# Tuning a nanobody against an Azospirillum GntR domain

The target is a GntR C-terminal domain-containing protein from Azospirillum.

Target sequence: MPPSEGPAPDPTVHDGLSAHDWLEAEILSGRLPPGSRIVLDALAERRSVTPSEMREAAIQLSNDGLAFLDAGASLRVAPVSLADLRDLTATRIVVEKEVLRSSILAADADWEARVRAAFGELTAVEALLGDNPRAHLDRWERCNGEFHGALVAACPLRRLMRFNRLLYKQHERYRRLVLVQRTTPRDVHAEHLALFEAAMARDVETACAVLEEHIARTVDMLANGIRDGSWFGAPAGLP

Starting nanobody, numbered sequentially along the chain: DVQLQASGGGSVQAGGSLRLSCVASQNVSSFNLMGWYRQVPGSQRERVALIFRDKRIYAGSVEGRFTISRDNAKNSIYLQMNNLKPEDSAVYYCRASYGEIYWGQGTQVTVSS

Predicted complex (target, then binder):
Amino acid sequence: MPPSEGPAPDPTVHDGLSAHDWLEAEILSGRLPPGSRIVLDALAERRSVTPSEMREAAIQLSNDGLAFLDAGASLRVAPVSLADLRDLTATRIVVEKEVLRSSILAADADWEARVRAAFGELTAVEALLGDNPRAHLDRWERCNGEFHGALVAACPLRRLMRFNRLLYKQHERYRRLVLVQRTTPRDVHAEHLALFEAAMARDVETACAVLEEHIARTVDMLANGIRDGSWFGAPAGLP
Amino acid sequence: DVQLQASGGGSVQAGGSLRLSCVASQNVSSFNLMGWYRQVPGSQRERVALIFRDKRIYAGSVEGRFTISRDNAKNSIYLQMNNLKPEDSAVYYCRASYGEIYWGQGTQVTVSS
Repeated sequence: MPPSEGPAPDPTVHDGLSAHDWLEAEILSGRLPPGSRIVLDALAERRSVTPSEMREAAIQLSNDGLAFLDAGASLRVAPVSLADLRDLTATRIVVEKEVLRSSILAADADWEARVRAAFGELTAVEALLGDNPRAHLDRWERCNGEFHGALVAACPLRRLMRFNRLLYKQHERYRRLVLVQRTTPRDVHAEHLALFEAAMARDVETACAVLEEHIARTVDMLANGIRDGSWFGAPAGLP
Repeated sequence: DVQLQASGGGSVQAGGSLRLSCVASQNVSSFNLMGWYRQVPGSQRERVALIFRDKRIYAGSVEGRFTISRDNAKNSIYLQMNNLKPEDSAVYYCRASYGEIYWGQGTQVTVSS
């Protein structure tokens, strides 16, 4: 295949995105901070869409757990907390282990080809993180999502797959808000390699054990960042 | 360029014990996944025991009977096999990975009833 298409460098981020995808990116990046009010008219004007289109996007994001309607009927970006992160993590471990198990048991040659391709792309971006982690964060998140998505793609349980995608997206928000540490990229690749190897060997027990440890270790790193106040999107008030 | 040398196989009566050793030519603490597989003729290699960070992962058929360990000072991993059964008879291979997968030479374990 020719070189893969990378995102163009552009000061107007998310050109060509739907209102939903743009608003999601603003929430995930922390440009719309946790707990902040989603001011639909201002955002719609900024994107040159109607307030009704922006409202529809925000409602869909509330269904995904990235926004919510507070008691006063104002739309807000979902808050973050250590308690929420721990609950999310425990739930993600339960759901993702089951979709991974089901996927590997149902896996075929197409699944294998997709996983290998996704792992190759993830390996390439992870090799770059040691030098400049922040410069590659968007690409890494895309590749990480494609790899974990490919691993579970053969799971036939459609409702469980939907829950898995929601949990993954909510967890991605925590990763983007809490800085990826410099030494973390090597540890993460080793975990991804172990997961890939177990999946290719159809070793469900090892794959699920590695996945559980992978999710748990990532959460410990994020929890320490929240506890220390070392937020990527919250430099004010930090030492 | 990683070399893995497996040893410690042999013949033993059912209920007996053996200890397998695998010596690496490089620092074993640098591998992200290492352990033991086994193979009987006509079958695929199957996982027996692996070390992944702090976690030890065993095949269900050997859990409680086999123990994997690592000695960084000797660049070695070990498999202590207790209460051996005839179905444990196989060629045992050590494996390590860091970017690539490395296999040792097999060592035969034969358990007679």

All structures and outcomes here are computed rather than measured, and real binding may differ.

## CDR2 and its neighbors

Before L50Q+R53M goes on the order sheet, does it hurt binding?

Prediction: Yes, binding suffers. In the parent, the best design so far, binder Leu50 grazes target Thr206, while binder Arg53 forms a salt bridge with target Asp187 and lies against the like-charged Arg217. Methionine cannot keep that bridge, but the variant has no reliable modelled pose, and neither substitution can be singled out.

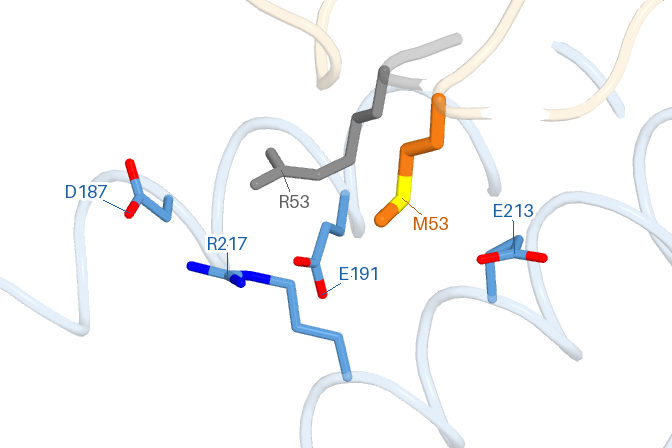
R53M near target Asp187, Glu191, Glu213 and Arg217, with the old side chain gray, the new one orange and target residues blue. Here and below, any dashes link polar atoms that lie close in one sampled model; the description keeps to bonds found in a majority of the models.

Does F52V+R53Q affect how the nanobody binds?

Prediction: It seems to, and binding weakens. Binder Phe52 rests against target Glu191, Ala194, Val210 and Glu213. Valine offers less surface and glutamine removes the charge at 53. Either could matter, and the variant's placement is too uncertain to tell.

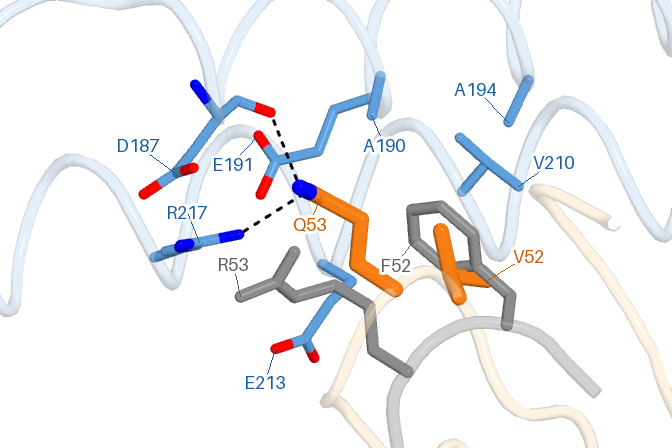
F52V+R53Q beside target Asp187, Glu191, Ala194, Val210 and Glu213.

If the K55R variant were built, would it beat the parent?

Prediction: Probably not; it would fall short. Binder Lys55 touches target Ala209. Arginine keeps the positive charge, yet no dependable pose emerges, and the contacts don't say why.

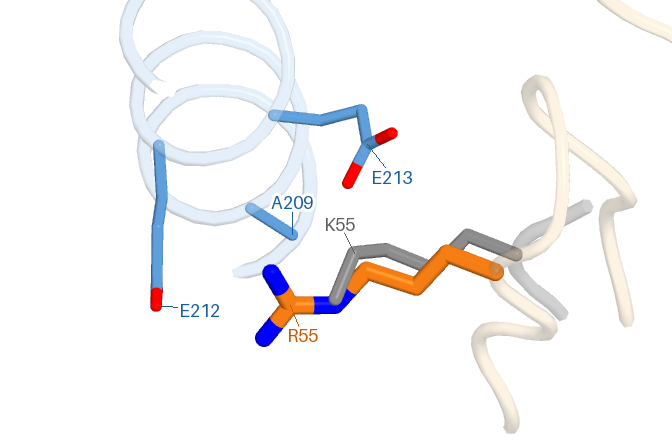
K55R near target Ala209, Glu212 and Glu213.

With R56I as the only difference, would binding stay the same?

Prediction: No, it would decrease. Binder Arg56 has no consistent contact with the target, and the isoleucine variant cannot be placed with confidence. Any effect may be indirect.

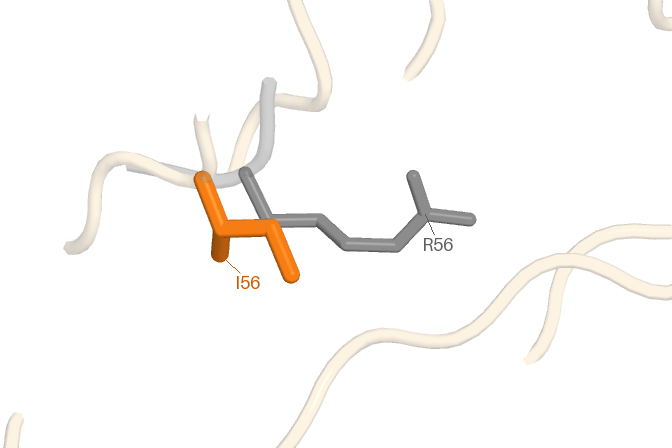
R56I, with no target residue close enough to draw.

Which binds more strongly, F52W+S97Y or the parent?

Prediction: The parent does. Tryptophan enlarges the binder's ring at 52, and tyrosine replaces CDR3's Ser97, which hydrogen-bonds to target Glu197. Crowding at either site is plausible, but there is no trustworthy pose to check.

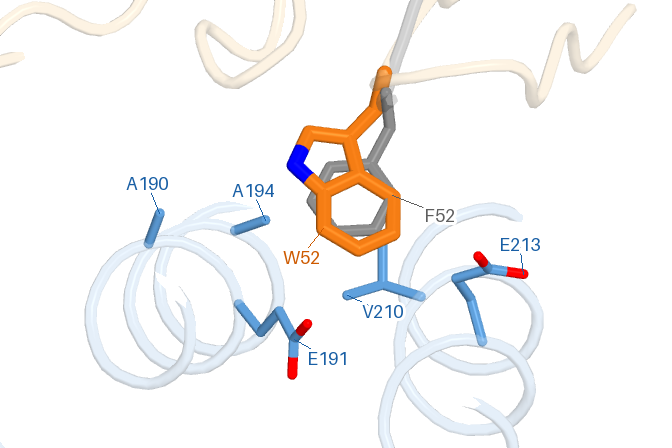
F52W among target Ala190, Glu191, Ala194, Val210 and Glu213.

## Binder position 53 and target Arg217

Should R53F count as a gain-of-binding variant?

Prediction: Yes, it gains binding. The binder gives up its salt bridge to target Asp187, but also stops holding a positive charge next to Arg217. The new ring lies against target Glu191, Glu213 and Arg217, and binder Tyr98 now meets Asp187. Less repulsion and broader packing probably outweigh the lost bridge. This design becomes the parent.

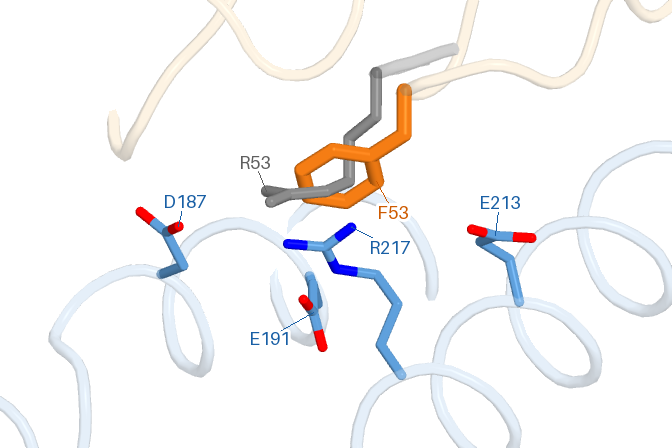
R53F beside target Asp187, Glu191, Glu213 and Arg217.

Would adding F53Y to the order hurt binding?

Prediction: No, it helps a great deal. The ring stays against target Glu191 and Arg217, and its new hydroxyl hydrogen-bonds to Glu191. Binder Tyr98 also gains contact with target Arg186 and a hydrogen bond to the Asp187 backbone. A polar tip seems to suit these charged surroundings better than a bare ring. Tyr53 is carried forward.

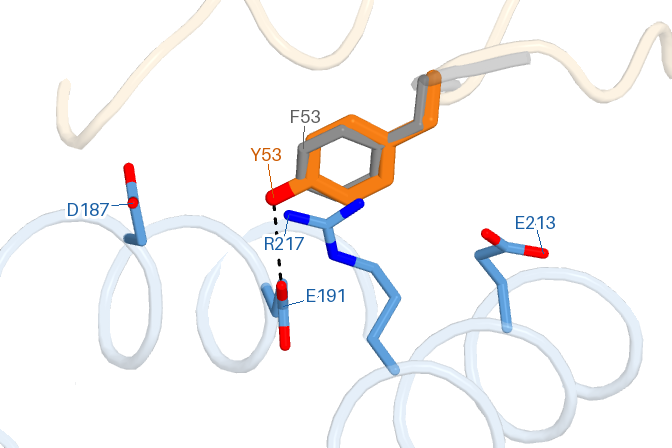
F53Y beside target Asp187, Glu191, Glu213 and Arg217.

## CDR3 and the acidic patch by CDR2

Does Y98S affect binding?

Prediction: It doesn't appear to. Binder Tyr98 covers target Arg186, Asp187 and Ala190, and hydrogen-bonds to both the side chain and backbone of Asp187. Serine only brushes Asp187 and Ala190, so those interactions look dispensable, and they are unlikely to account for the preceding gain. The parent keeps Tyr98.

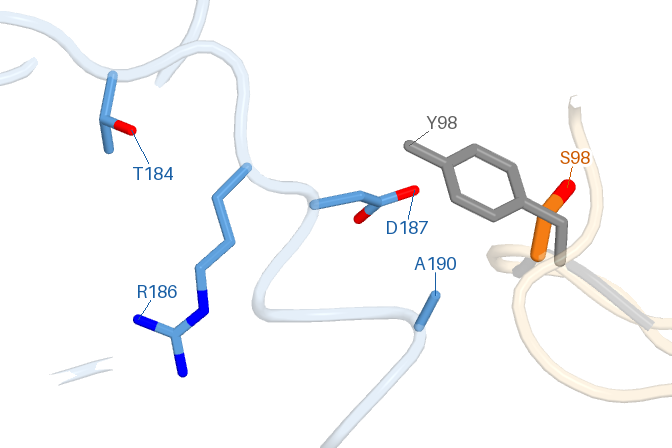
Y98S near target Arg186, Asp187 and Ala190.

Would K55R, built on the Tyr53 parent, come out ahead?

Prediction: Probably not; they'd be even. Binder Lys55 now forms a salt bridge with target Glu212 as well as touching Ala209. Arginine keeps both and adds a bridge to Glu213, to no clear benefit, perhaps because surface salt bridges must compete with water. The same substitution fared worse in the starting design, so background matters. Lys55 stays.

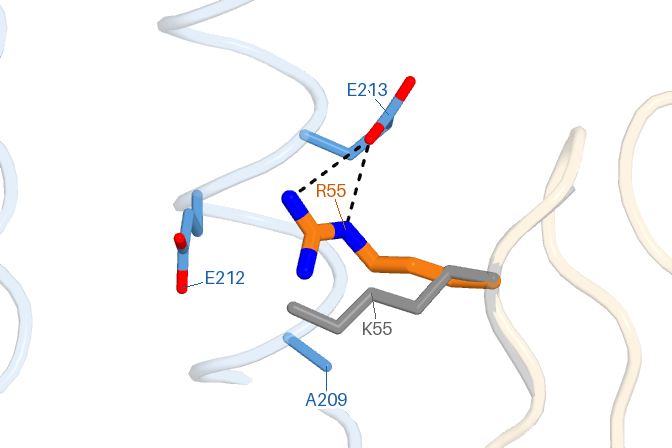
K55R facing target Ala209, Glu212 and Glu213.

If S97I+G99S were the only change, would binding hold steady?

Prediction: No, it would increase. In this parent, binder Ser97 has no lasting target contact, whereas isoleucine settles against Leu193 and Ala194, a nonpolar stretch of target helix. Binder Ser99, like the glycine before it, only skims target His189 and Leu193.

Elsewhere, binder Phe31 picks up target Pro185, Arg186 and Asp187. Three binder contacts drop away: Arg47's packing against target Asp203, Phe52's against Ala194 and Ile57's against Thr206. The isoleucine's hydrophobic fit is a plausible source of the gain, but neither substitution is tested alone. Both enter the parent.

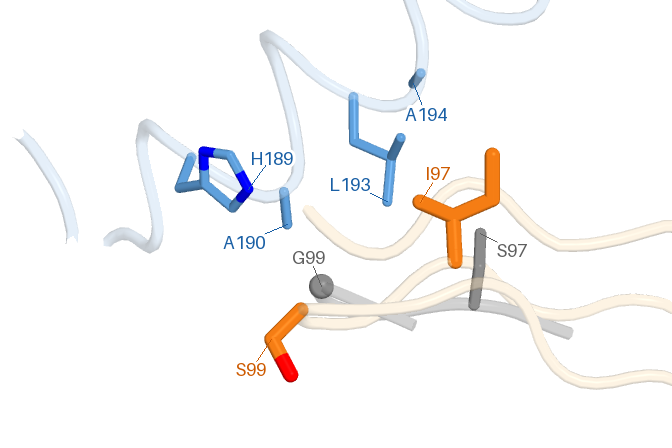
S97I+G99S along target His189, Ala190, Leu193 and Ala194.

## CDR2 across the target's helices

Ranked against the parent, is F52L the stronger binder?

Prediction: No, the parent binds more strongly. Leucine keeps target Val210 and Glu213 and reaches Ala209, but loses Glu191. Binder Phe31 leaves the target's Pro185–Asp187 loop for Ala190 and Ala194, and binder Arg47 packs against Asp203 again. Hydrophobicity alone seems insufficient at 52, where the flat ring may span the two helices better. Phe52 stays.

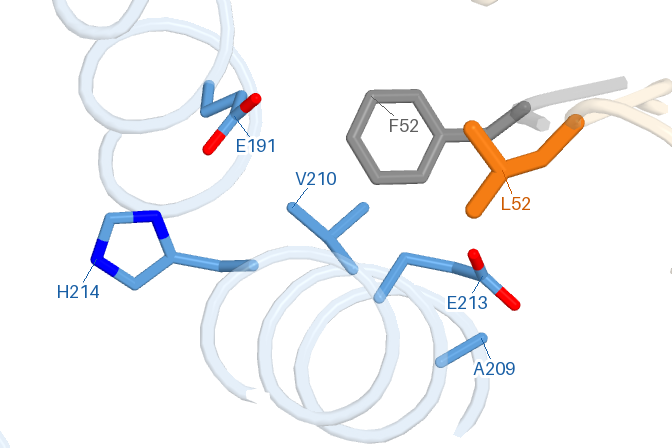
F52L among target Glu191, Ala209, Val210, Glu213 and His214.

Is Y53L a gain-of-binding variant?

Prediction: No, it loses binding by a wide margin. Leucine touches only target Glu213, giving up the hydrogen bond to Glu191 and the packing against Glu191 and Arg217. Binder Phe31 moves from the Pro185–Asp187 loop to target Arg217, and binder Ile57 regains Thr206. These changes may contribute, though they need not explain the size of the drop. The parent keeps Tyr53.

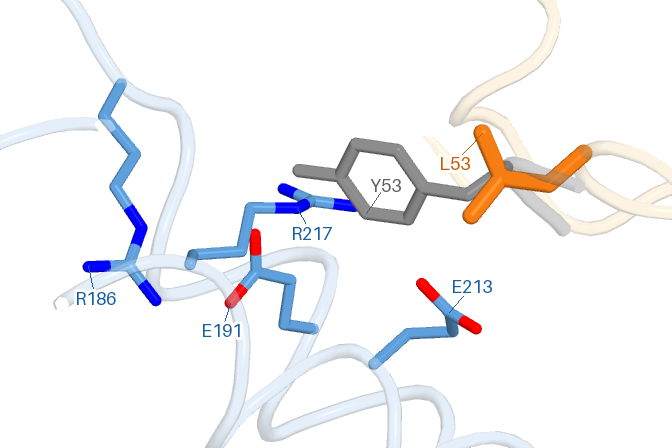
Y53L near target Arg186, Glu191, Glu213 and Arg217.

Before ordering K55R on the parent with Ile97 and Ser99, should we expect it to hurt?

Prediction: No, it's essentially neutral. Binder Lys55 lies against target Glu212 and Glu213 and forms a salt bridge with Glu212. Arginine bridges to both and touches Ala209, while binder Tyr53 gains a hydrogen bond to target Arg186 and binder Ile57 meets Thr206. Lysine apparently serves this acidic patch well enough, and it stays.

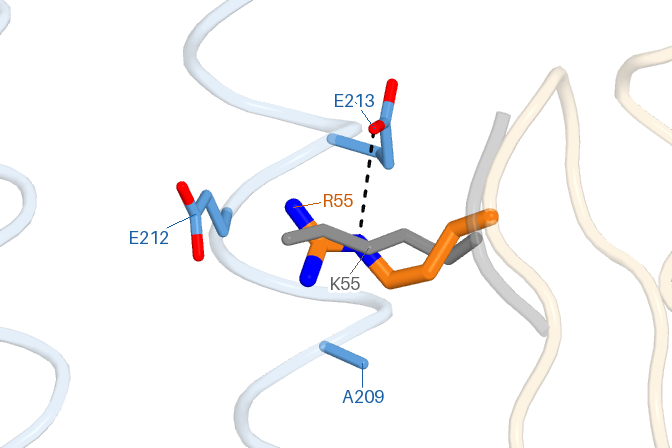
K55R against target Ala209, Glu212 and Glu213.

Does F52Y+Y53G change binding?

Prediction: It seems to, and binding weakens. The nanobody takes a different pose, with its Tyr52 against target Glu191, Ala194 and Val210 but no longer Glu213. Glycine at 53 has no side chain to bond with Glu191 and only grazes target Asp187 and Ala190. Moving the tyrosine one position does not reproduce the parent's fit, though the two substitutions' effects cannot be separated.

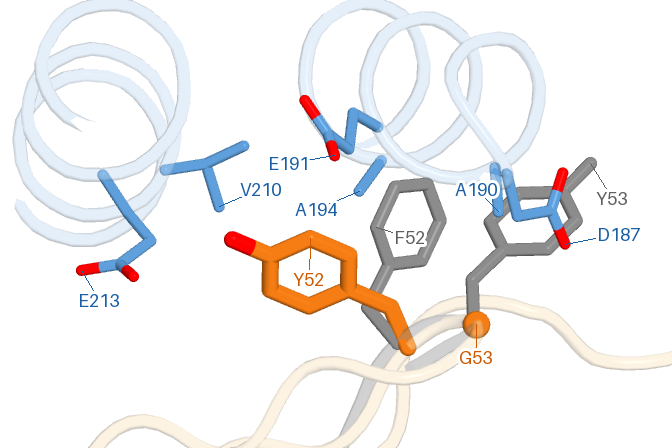
F52Y+Y53G near target Asp187, Ala190, Glu191, Ala194 and Val210, with the old binder laid onto the new pose.

If Y53V were built, would it outdo the parent?

Prediction: Probably not; they'd be about even. Like leucine, valine touches only target Glu213 and loses the Glu191 hydrogen bond, and binder Phe31 again leaves the loop for target Arg217. Binder Lys55 adds a salt bridge to Glu213, but such a bridge brought no clear gain with K55R. The contacts don't explain why valine is tolerated when leucine fares so badly, and the result suggests that neither the ring nor its hydrogen bond is indispensable. Tyr53 is retained.

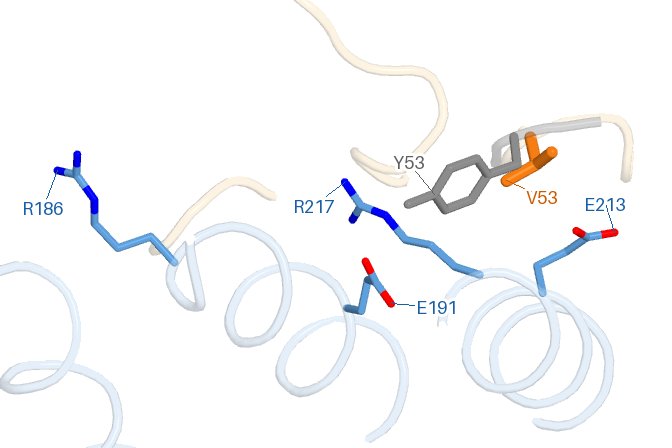
Y53V near target Arg186, Glu191, Glu213 and Arg217.

## What this target wants from a binder

The best design overall carries R53Y+S97I+G99S. It is predicted to bind far better than the starting nanobody, and its interface is modelled with confidence.

Final sequence: DVQLQASGGGSVQAGGSLRLSCVASQNVSSFNLMGWYRQVPGSQRERVALIFYDKRIYAGSVEGRFTISRDNAKNSIYLQMNNLKPEDSAVYYCRAIYSEIYWGQGTQVTVSS

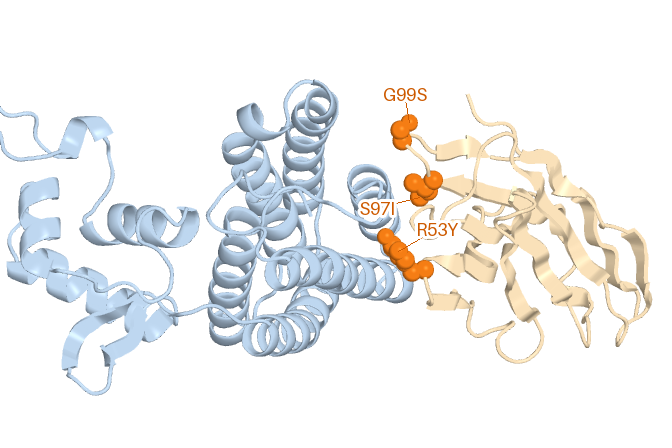
The final complex, with the target pale blue, the binder pale orange and the side chains that differ from the start as orange spheres.

The predictions favor an aromatic pair in the binder's CDR2. Phe52 spans target Glu191, Val210 and Glu213, and every design that replaces it does worse, although only leucine is tested alone. At 53, tyrosine hydrogen-bonds to target Glu191 and lies against Arg217. It beats phenylalanine, which beats arginine, while valine is an unexplained equal.

In CDR3, they favor Ile97 together with Ser99, with binder Ile97 and Ile101 covering the target's nonpolar Leu193. Binder position 98 accepts serine as readily as tyrosine in the one background tested.

Around this core, modelled charges are complementary: binder Arg47 pairs with target Asp203 and Glu205, Asp54 with Arg217, and Lys55 with Glu212. Binder Phe31 rests on the Pro185–Asp187 loop. Of these positions only 55 is varied, and arginine there never improves on lysine.

The predictions argue against leucine at 52 or 53, arginine at 53 beside target Arg217, and, in the starting background, isoleucine at 56. They also caution against assuming that an extra salt bridge or hydrogen bond will improve predicted binding.